Q: What chemical problem does this site on an Actinomycetes antibiotic biosynthesis monooxygenase pose?

A: It mixes aromatic and aliphatic side chains with polar groups, so a binder must cover greasy surface without stranding hydrogen-bonding partners. The structures here are models, and every effect on binding is a prediction drawn from them.

Q: The target sequence is: MFVSINHLGVPDGRENEISSRFDQVKGHLEKAGGFLRFRLLRPQSEGAKWLVYTEWETAADYDSWKNSPLFGRMHPHHGSPHDAPISASAEVVTYDVVTDCAP

The starting nanobody is: QVQLVETGGGSVQAGDSLTLSCAASERISSFNSVGWYRQVPGKEREPVAALVIKNGATNYADSVEGRFTISRDNAKNTMYLRMSSLKPEDTAVYYCAAISNRHFPLFYLYWGQGTQVTVSS

The two are predicted to dock like this:
């Protein structure tokens, strides 16, 4: 089990916008091979990063999604033709799951 | 953020060749994919050629396959579209495009400003 967490610096006032953008990707993620879980975590402390949590059966499954081809995902004129990232920063850290528990 | 600058456009005759260049402000190796689109006035931008960075796979529109070749030079941070056997129907503004996966699982599409290619019969 493989986990990727992207640490996003989200500017004040752009929180609903970032949530909306991630809502649009859920349907594609649910169909990805080896995908297990997605969570978008809003920080409870001011100034803390938003966390984009994704969980995969294997690192190879994660790599396959990360390298998805351009022409299957983006319409040239969807929204603005020059959409810019909302987040001011992004830093991905990856993890192997050492132990877990569920009800 | 990511800036893409096209050069190499111009006016040529049918049957001629022309090479477009696109310089990127970030390393091309950091993108998910790069490619070229084109736009004729009054129509939507249409994909022309794409290159998947991870494995080097290419994809072309049916109308240009066999005539156009996309390539890159990582050392120069530049990608190219070599166009041969040009036809008047290839007349358009050509846009360089790049997809970033830095904000995974979100993908962001960046565009250049465009360069005009005009093919006279």

How are residues identified?

A: Numbering is sequential along each chain, with no antibody scheme. Mutated residues belong to the nanobody, and the residues they touch belong to the target.

Q: In CDR3, His103 lies against target Pro85 and Ala90 and hydrogen-bonds to Ser87. How would you describe the impact of His103Phe on binding?

A: Positive, the predictions say, and it becomes the running best. Phe103 gives up the hydrogen bond and rests on Ile86 and Ala90. A nonpolar ring probably suits these greasy neighbours better.

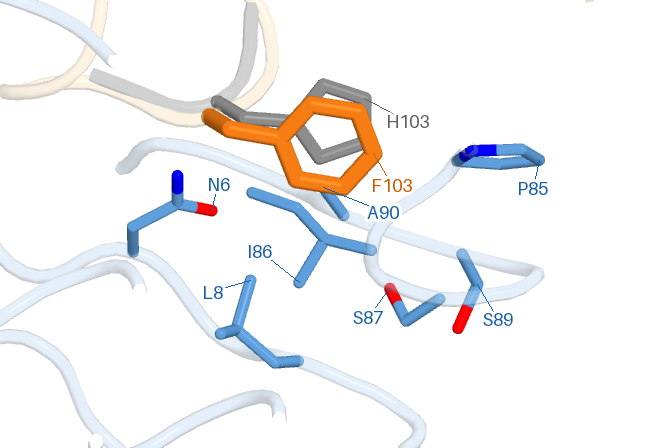
His103Phe near target Pro85, Ile86, Ser87 and Ala90, with the old side chain gray, the new one orange and target residues blue. The close-ups each come from a single predicted structure, whose polar contacts are dashed; the discussion ignores those that don't recur across predictions.

Q: Also in CDR3, Asn101 touches Lys66, and Phe107 touches Trp65 and Lys66. Does Asn101Thr with Phe107His disrupt association?

A: No, association is predicted to improve, and both are carried forward. Thr101 still meets Lys66, while His107 contacts Trp65 and Met74 and hydrogen-bonds to the Trp65 backbone. A ring that also forms a polar bond may help, though neither mutation is isolated.

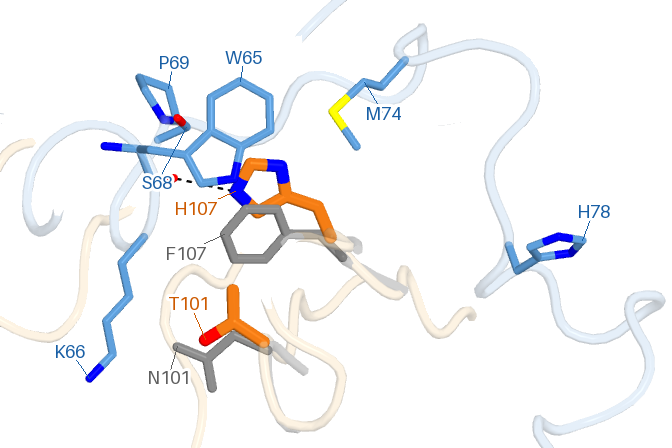
Phe107His and Asn101Thr near target Trp65, Lys66 and Met74.

Q: Next in CDR3, Arg102 touches Ala90 and bonds through its backbone to Asn6. Is Arg102Ala with His107Gln, replacing the ring against Trp65, likely to make the binder stickier?

A: No, it is predicted to be less sticky, so the running best stays. Ala102 keeps the backbone bond but loses Ala90. Gln107 keeps its Trp65 bond and adds bonds to Ser68 and His78, yet no longer packs against Trp65 or Met74. Extra hydrogen bonds apparently cannot repay the lost packing.

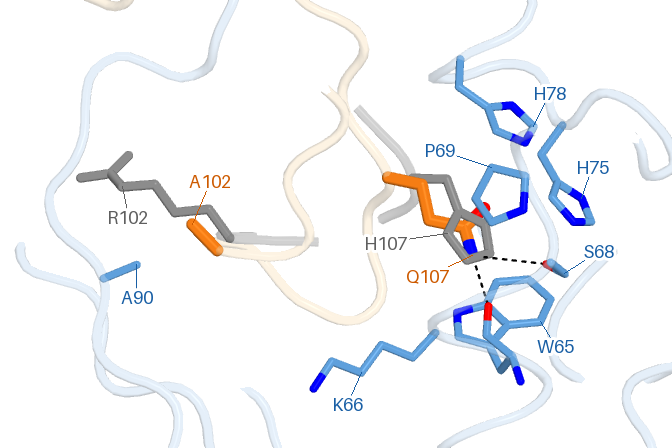
His107Gln and Arg102Ala near target Trp65, Ser68, His78 and Ala90.

Q: In the same loop, Pro105 nestles among Phe22, Leu29, Phe38, Thr54 and Trp65, and Leu109 touches His77. Does Pro105Tyr with Leu109Ser make the binder bind better?

A: No, predicted binding is far worse, and the pair is dropped. No reliable bound arrangement emerges. Tyrosine may overfill proline's pocket or alter the loop's bend, but serine could contribute too.

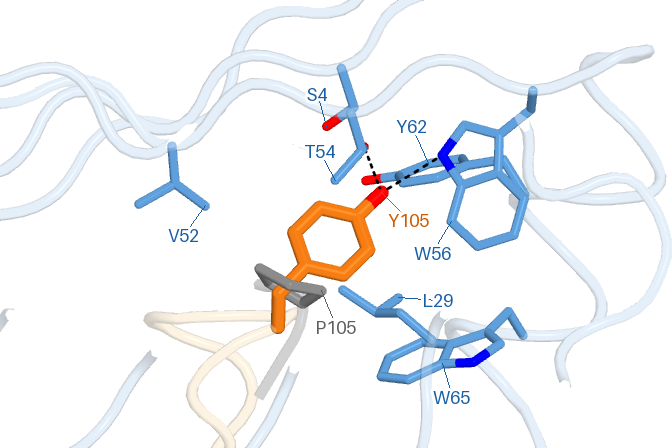
Pro105Tyr near target Leu29, Thr54 and Trp65.

Q: Phe103 rests on Ile86 and Ala90, and His107 on Trp65 and Met74. Evaluate Phe103Tyr with His107Tyr: better, worse or equivalent?

A: A worse binder, by prediction, and neither is kept. Tyr103 trades Ile86 for Pro85, and Tyr107 shifts its packing and hydrogen bond to Lys66. The binder's Pro105 also loses Trp65, suggesting that the larger rings unseat the loop.

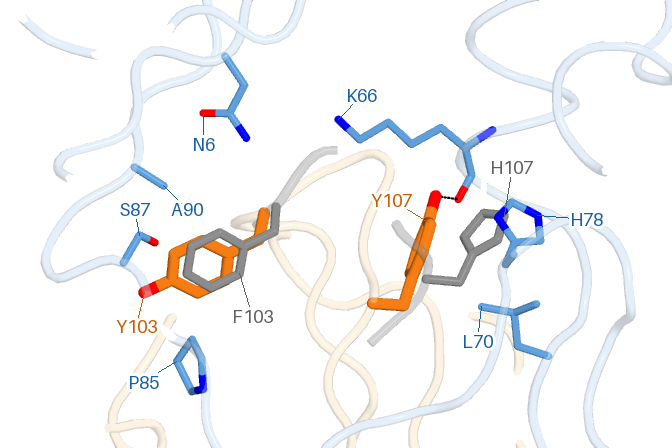
His107Tyr and Phe103Tyr near target Lys66, Pro85 and Ala90.

Q: Leu106 in CDR3 lies against Arg21, Phe22 and Val25. What impact does Leu106Ile have?

A: Negligible, in the models, so leucine stays. Isoleucine reaches the same residues, suggesting that this helical surface accepts either branching pattern.

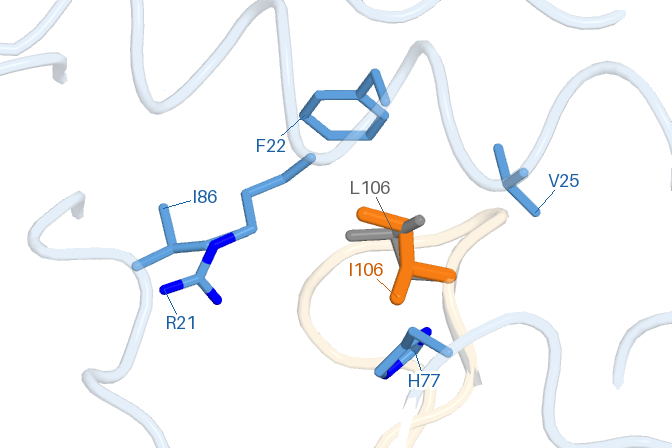
Leu106Ile near target Arg21, Phe22 and Val25.

Q: Ser33 in CDR1 hydrogen-bonds to the Ser68 backbone. Does Ser33Arg disrupt association?

A: No, predicted association is about the same, and serine stays. Arg33 bonds to the Asn67 backbone and touches Asn67, Ser68 and Leu70, but the binder's Lys54 loses its salt bridge to target Asp63. Gains and losses may cancel.

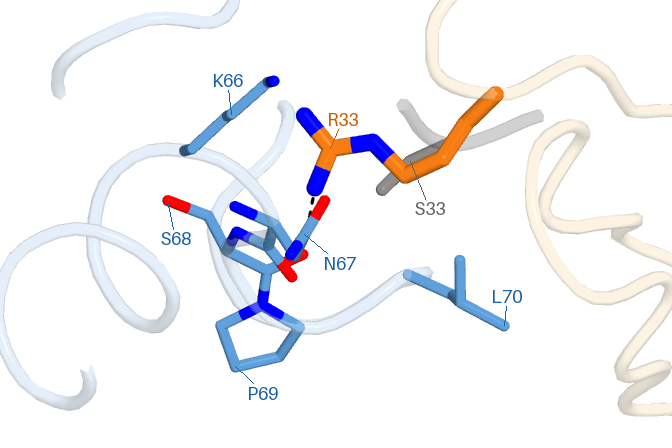
Ser33Arg near target Asn67, Ser68 and Leu70.

Q: Asn59 in CDR2 grazes Pro69. Phe104 in CDR3 sits among Thr54, Trp56, Tyr62, Trp65 and Lys66, its backbone bonded to Asn6. Is Asn59Met with Phe104Asn likely to be stickier?

A: No, it is expected to be far less sticky, and is discarded. The models find no convincing complex. A small amide is probably a poor filler for an aromatic pocket, though methionine's share is unknown.

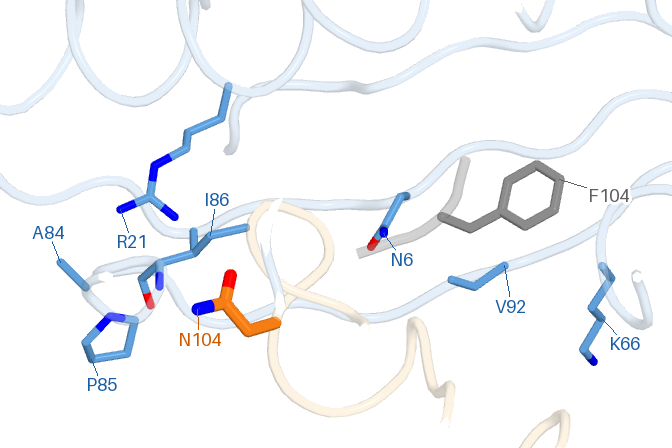
Phe104Asn, with the variant laid onto the earlier design's pose, near target Asn6 and Lys66.

Q: With Phe103 on Ile86 and Ala90, and Leu109 on His77, does Phe103His with Leu109Val improve binding?

A: No, computed binding is far worse, and the running best stands. There is no dependable pose to inspect. Restoring histidine undoes an earlier gain, but the starting design docked with it, so the shorter valine or the combination may matter too.

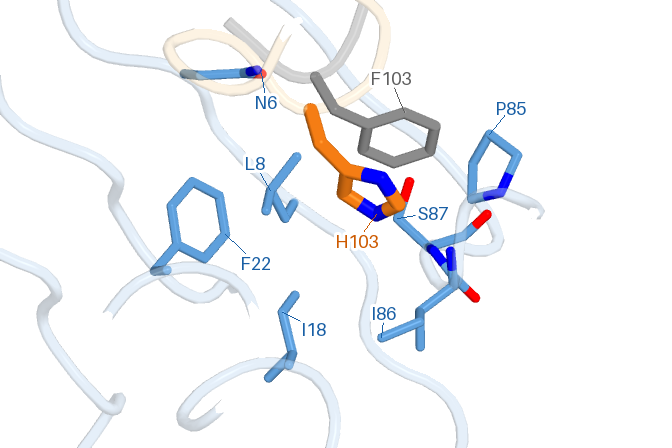
Phe103His near target Leu8, Ile86 and Ser87.

Q: Tyr108 in CDR3 touches His78, Gly79 and Ile86, and Leu109 touches His77. Evaluate Tyr108Trp with Leu109Ile.

A: Equivalent, as predicted, so neither is adopted. Trp108 additionally reaches Arg21, Asp83 and Ala84, while Ile109 keeps His77 and makes a backbone bond with His78. Small losses occur elsewhere, but the contacts do not clearly explain why broader coverage brings no gain.

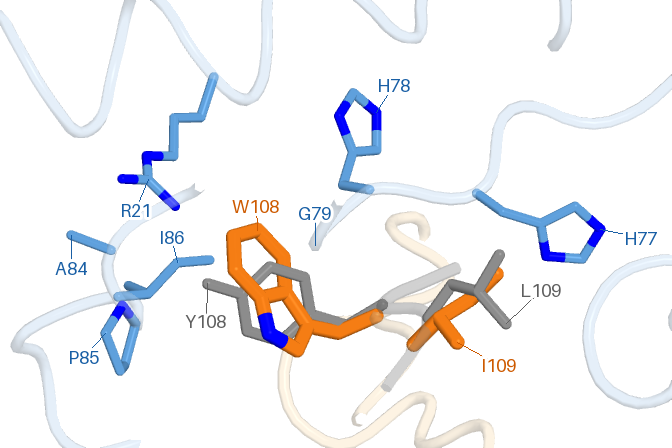
Tyr108Trp and Leu109Ile near target Arg21, His77, His78 and Ile86.

Q: Asn59 only brushes Pro69, and Ala97, at the base of CDR3, touches Leu70. How would you describe the impact of Asn59Ile with Ala97Ser?

A: Strongly positive, by prediction, making this the running best. Ile59 lies against Leu70 and Phe71, while Ser97 has no lasting target contact. The binder's His107 also gains a bond to the target's Lys66 backbone. Covering the greasy loop with isoleucine is a plausible cause, but serine's effect cannot be separated.

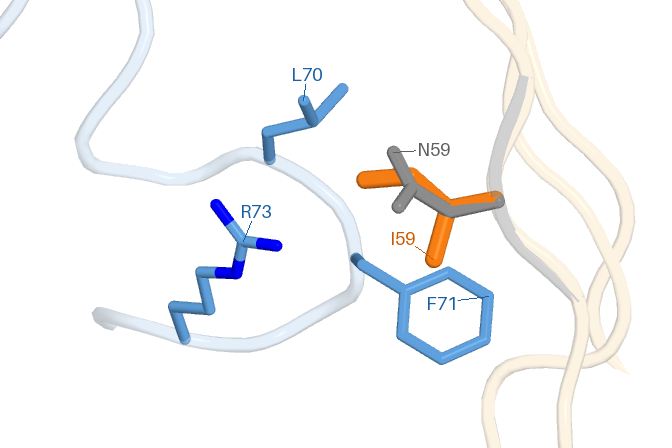
Asn59Ile, with the old binder laid onto the new pose, near target Leu70 and Phe71.

Q: Asn32 in CDR1 hydrogen-bonds to Asn67 and the Lys66 backbone. Leu106 now touches His78 as well as Arg21, Phe22 and Val25. Does Asn32Thr with Leu106Ile disrupt association?

A: No, modelled association is essentially unaffected, and the running best stays. Ile106 keeps those neighbours, and Thr32 touches Lys66 without either hydrogen bond. Those bonds may be worth little more than bonds to water.

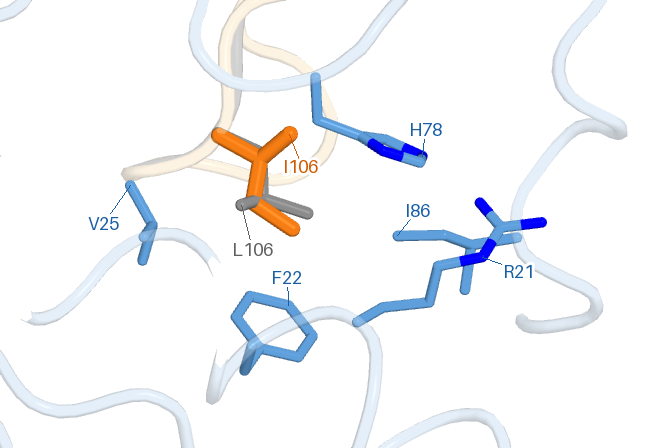
Leu106Ile near target Arg21, Phe22, Val25 and His78.

Q: Arg102 meets Asn6 and Ala90, while His107 touches Trp65 and Pro69 and bonds to the Trp65 and Lys66 backbones. Is Arg102Lys with His107Phe likely to be stickier?

A: No, less sticky in the predictions, so both are dropped. Lys102 preserves arginine's contacts. Phe107 spreads over more surface but cannot make histidine's hydrogen bonds, which is the likelier cost.

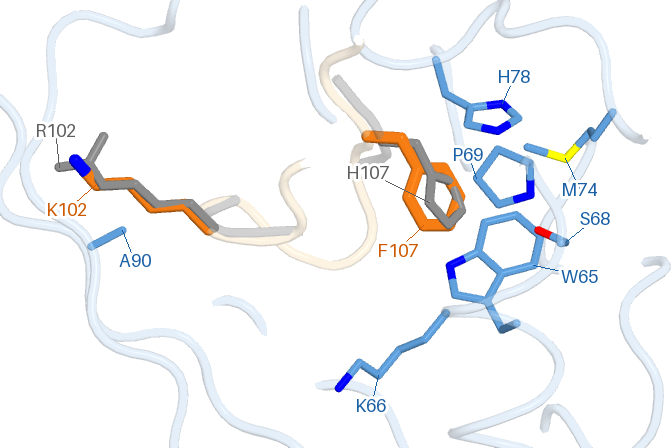
His107Phe and Arg102Lys near target Trp65, Lys66, Pro69 and Ala90.

Q: Arg102 rests on Ala90, Phe104 fills its aromatic pocket, and both backbones bond to Asn6. Does Arg102Gly with Phe104Thr improve binding?

A: No, predicted binding falls sharply, and neither is kept. No trustworthy pose is found. Threonine probably leaves the pocket underfilled, and glycine may loosen the loop.

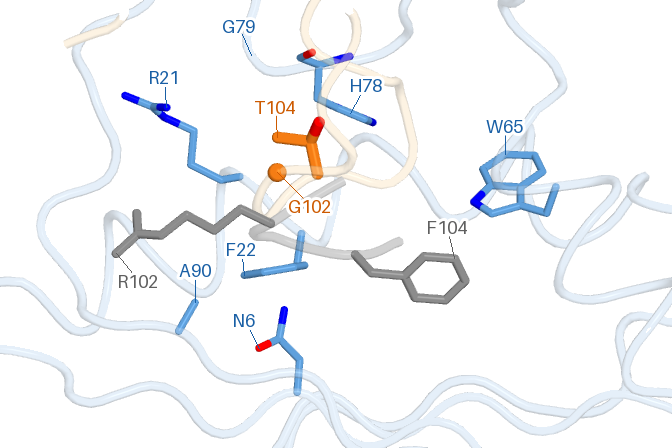
Phe104Thr and Arg102Gly, with the variant laid onto the earlier design's pose, near target Asn6, Trp65 and Ala90.

Q: Ile99 in CDR3 touches Pro69, and Phe104 reaches Ser4, Thr54, Trp56, Tyr62, Trp65 and Lys66. Evaluate Ile99Phe with Phe104Met.

A: A far worse binder, by prediction, leaving the running best unchanged. Phe99 still touches Pro69. Met104 keeps the backbone bond to Asn6 but loses Ser4, Thr54 and Trp56. Greasiness alone seems insufficient without the ring's shape, although Phe99 may share the blame.

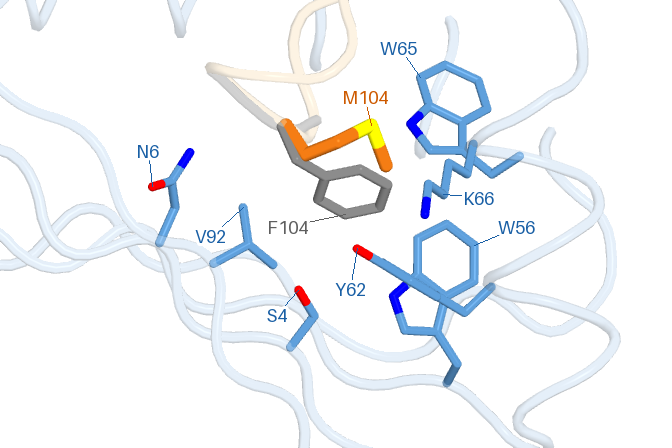
Phe104Met near target Ser4, Trp56, Tyr62 and Trp65.

Q: Ser33 now just skims Leu70, and Thr101 lightly touches Lys66 and Val92. What impact does Ser33Asn with Thr101Lys have?

A: Strongly negative, in the models, and the pair is discarded. No credible complex forms. Lysine might crowd the site or repel target Lys66, but such faint original contacts do not explain the result.

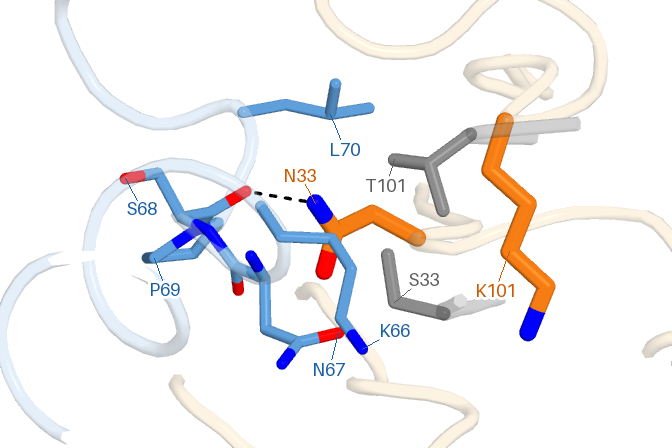
Ser33Asn and Thr101Lys near target Lys66, Ser68 and Leu70.

Q: Which design comes out best overall?

A: The one from the Asn59Ile round, carrying Asn59Ile, Ala97Ser, Asn101Thr, His103Phe and Phe107His. It is predicted to bind far better than the start, with a confidently modelled interface.

Its sequence is: QVQLVETGGGSVQAGDSLTLSCAASERISSFNSVGWYRQVPGKEREPVAALVIKNGATIYADSVEGRFTISRDNAKNTMYLRMSSLKPEDTAVYYCSAISTRFFPLHYLYWGQGTQVTVSS

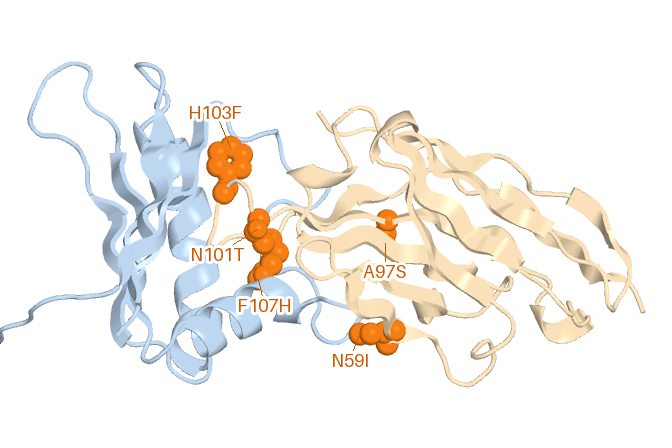
The whole final complex, with the target pale blue, the binder pale orange and side chains that differ from the start as orange spheres.

Q: What does this target want from a binder?

A: The predictions favor an interface carried by CDR3. The binder's Phe104 supplies a ring for the target's Trp56, Tyr62 and Trp65 pocket, and compact Pro105 fits beside target Phe22 and Phe38. Position 103 favors a nonpolar ring against target Ile86 and Ala90, while 107 favors histidine, which both packs and bonds to the target backbone. Leucine or isoleucine suits 106, and the best design covers target Leu70 and Phe71 with isoleucine at 59.

The predictions argue against shrinking 104, enlarging 105 or placing lysine at 101, though each of those changes came paired with another. Added contacts at 33 and 108 bring no predicted gain, so good fit in the central pockets appears to matter more than extra coverage.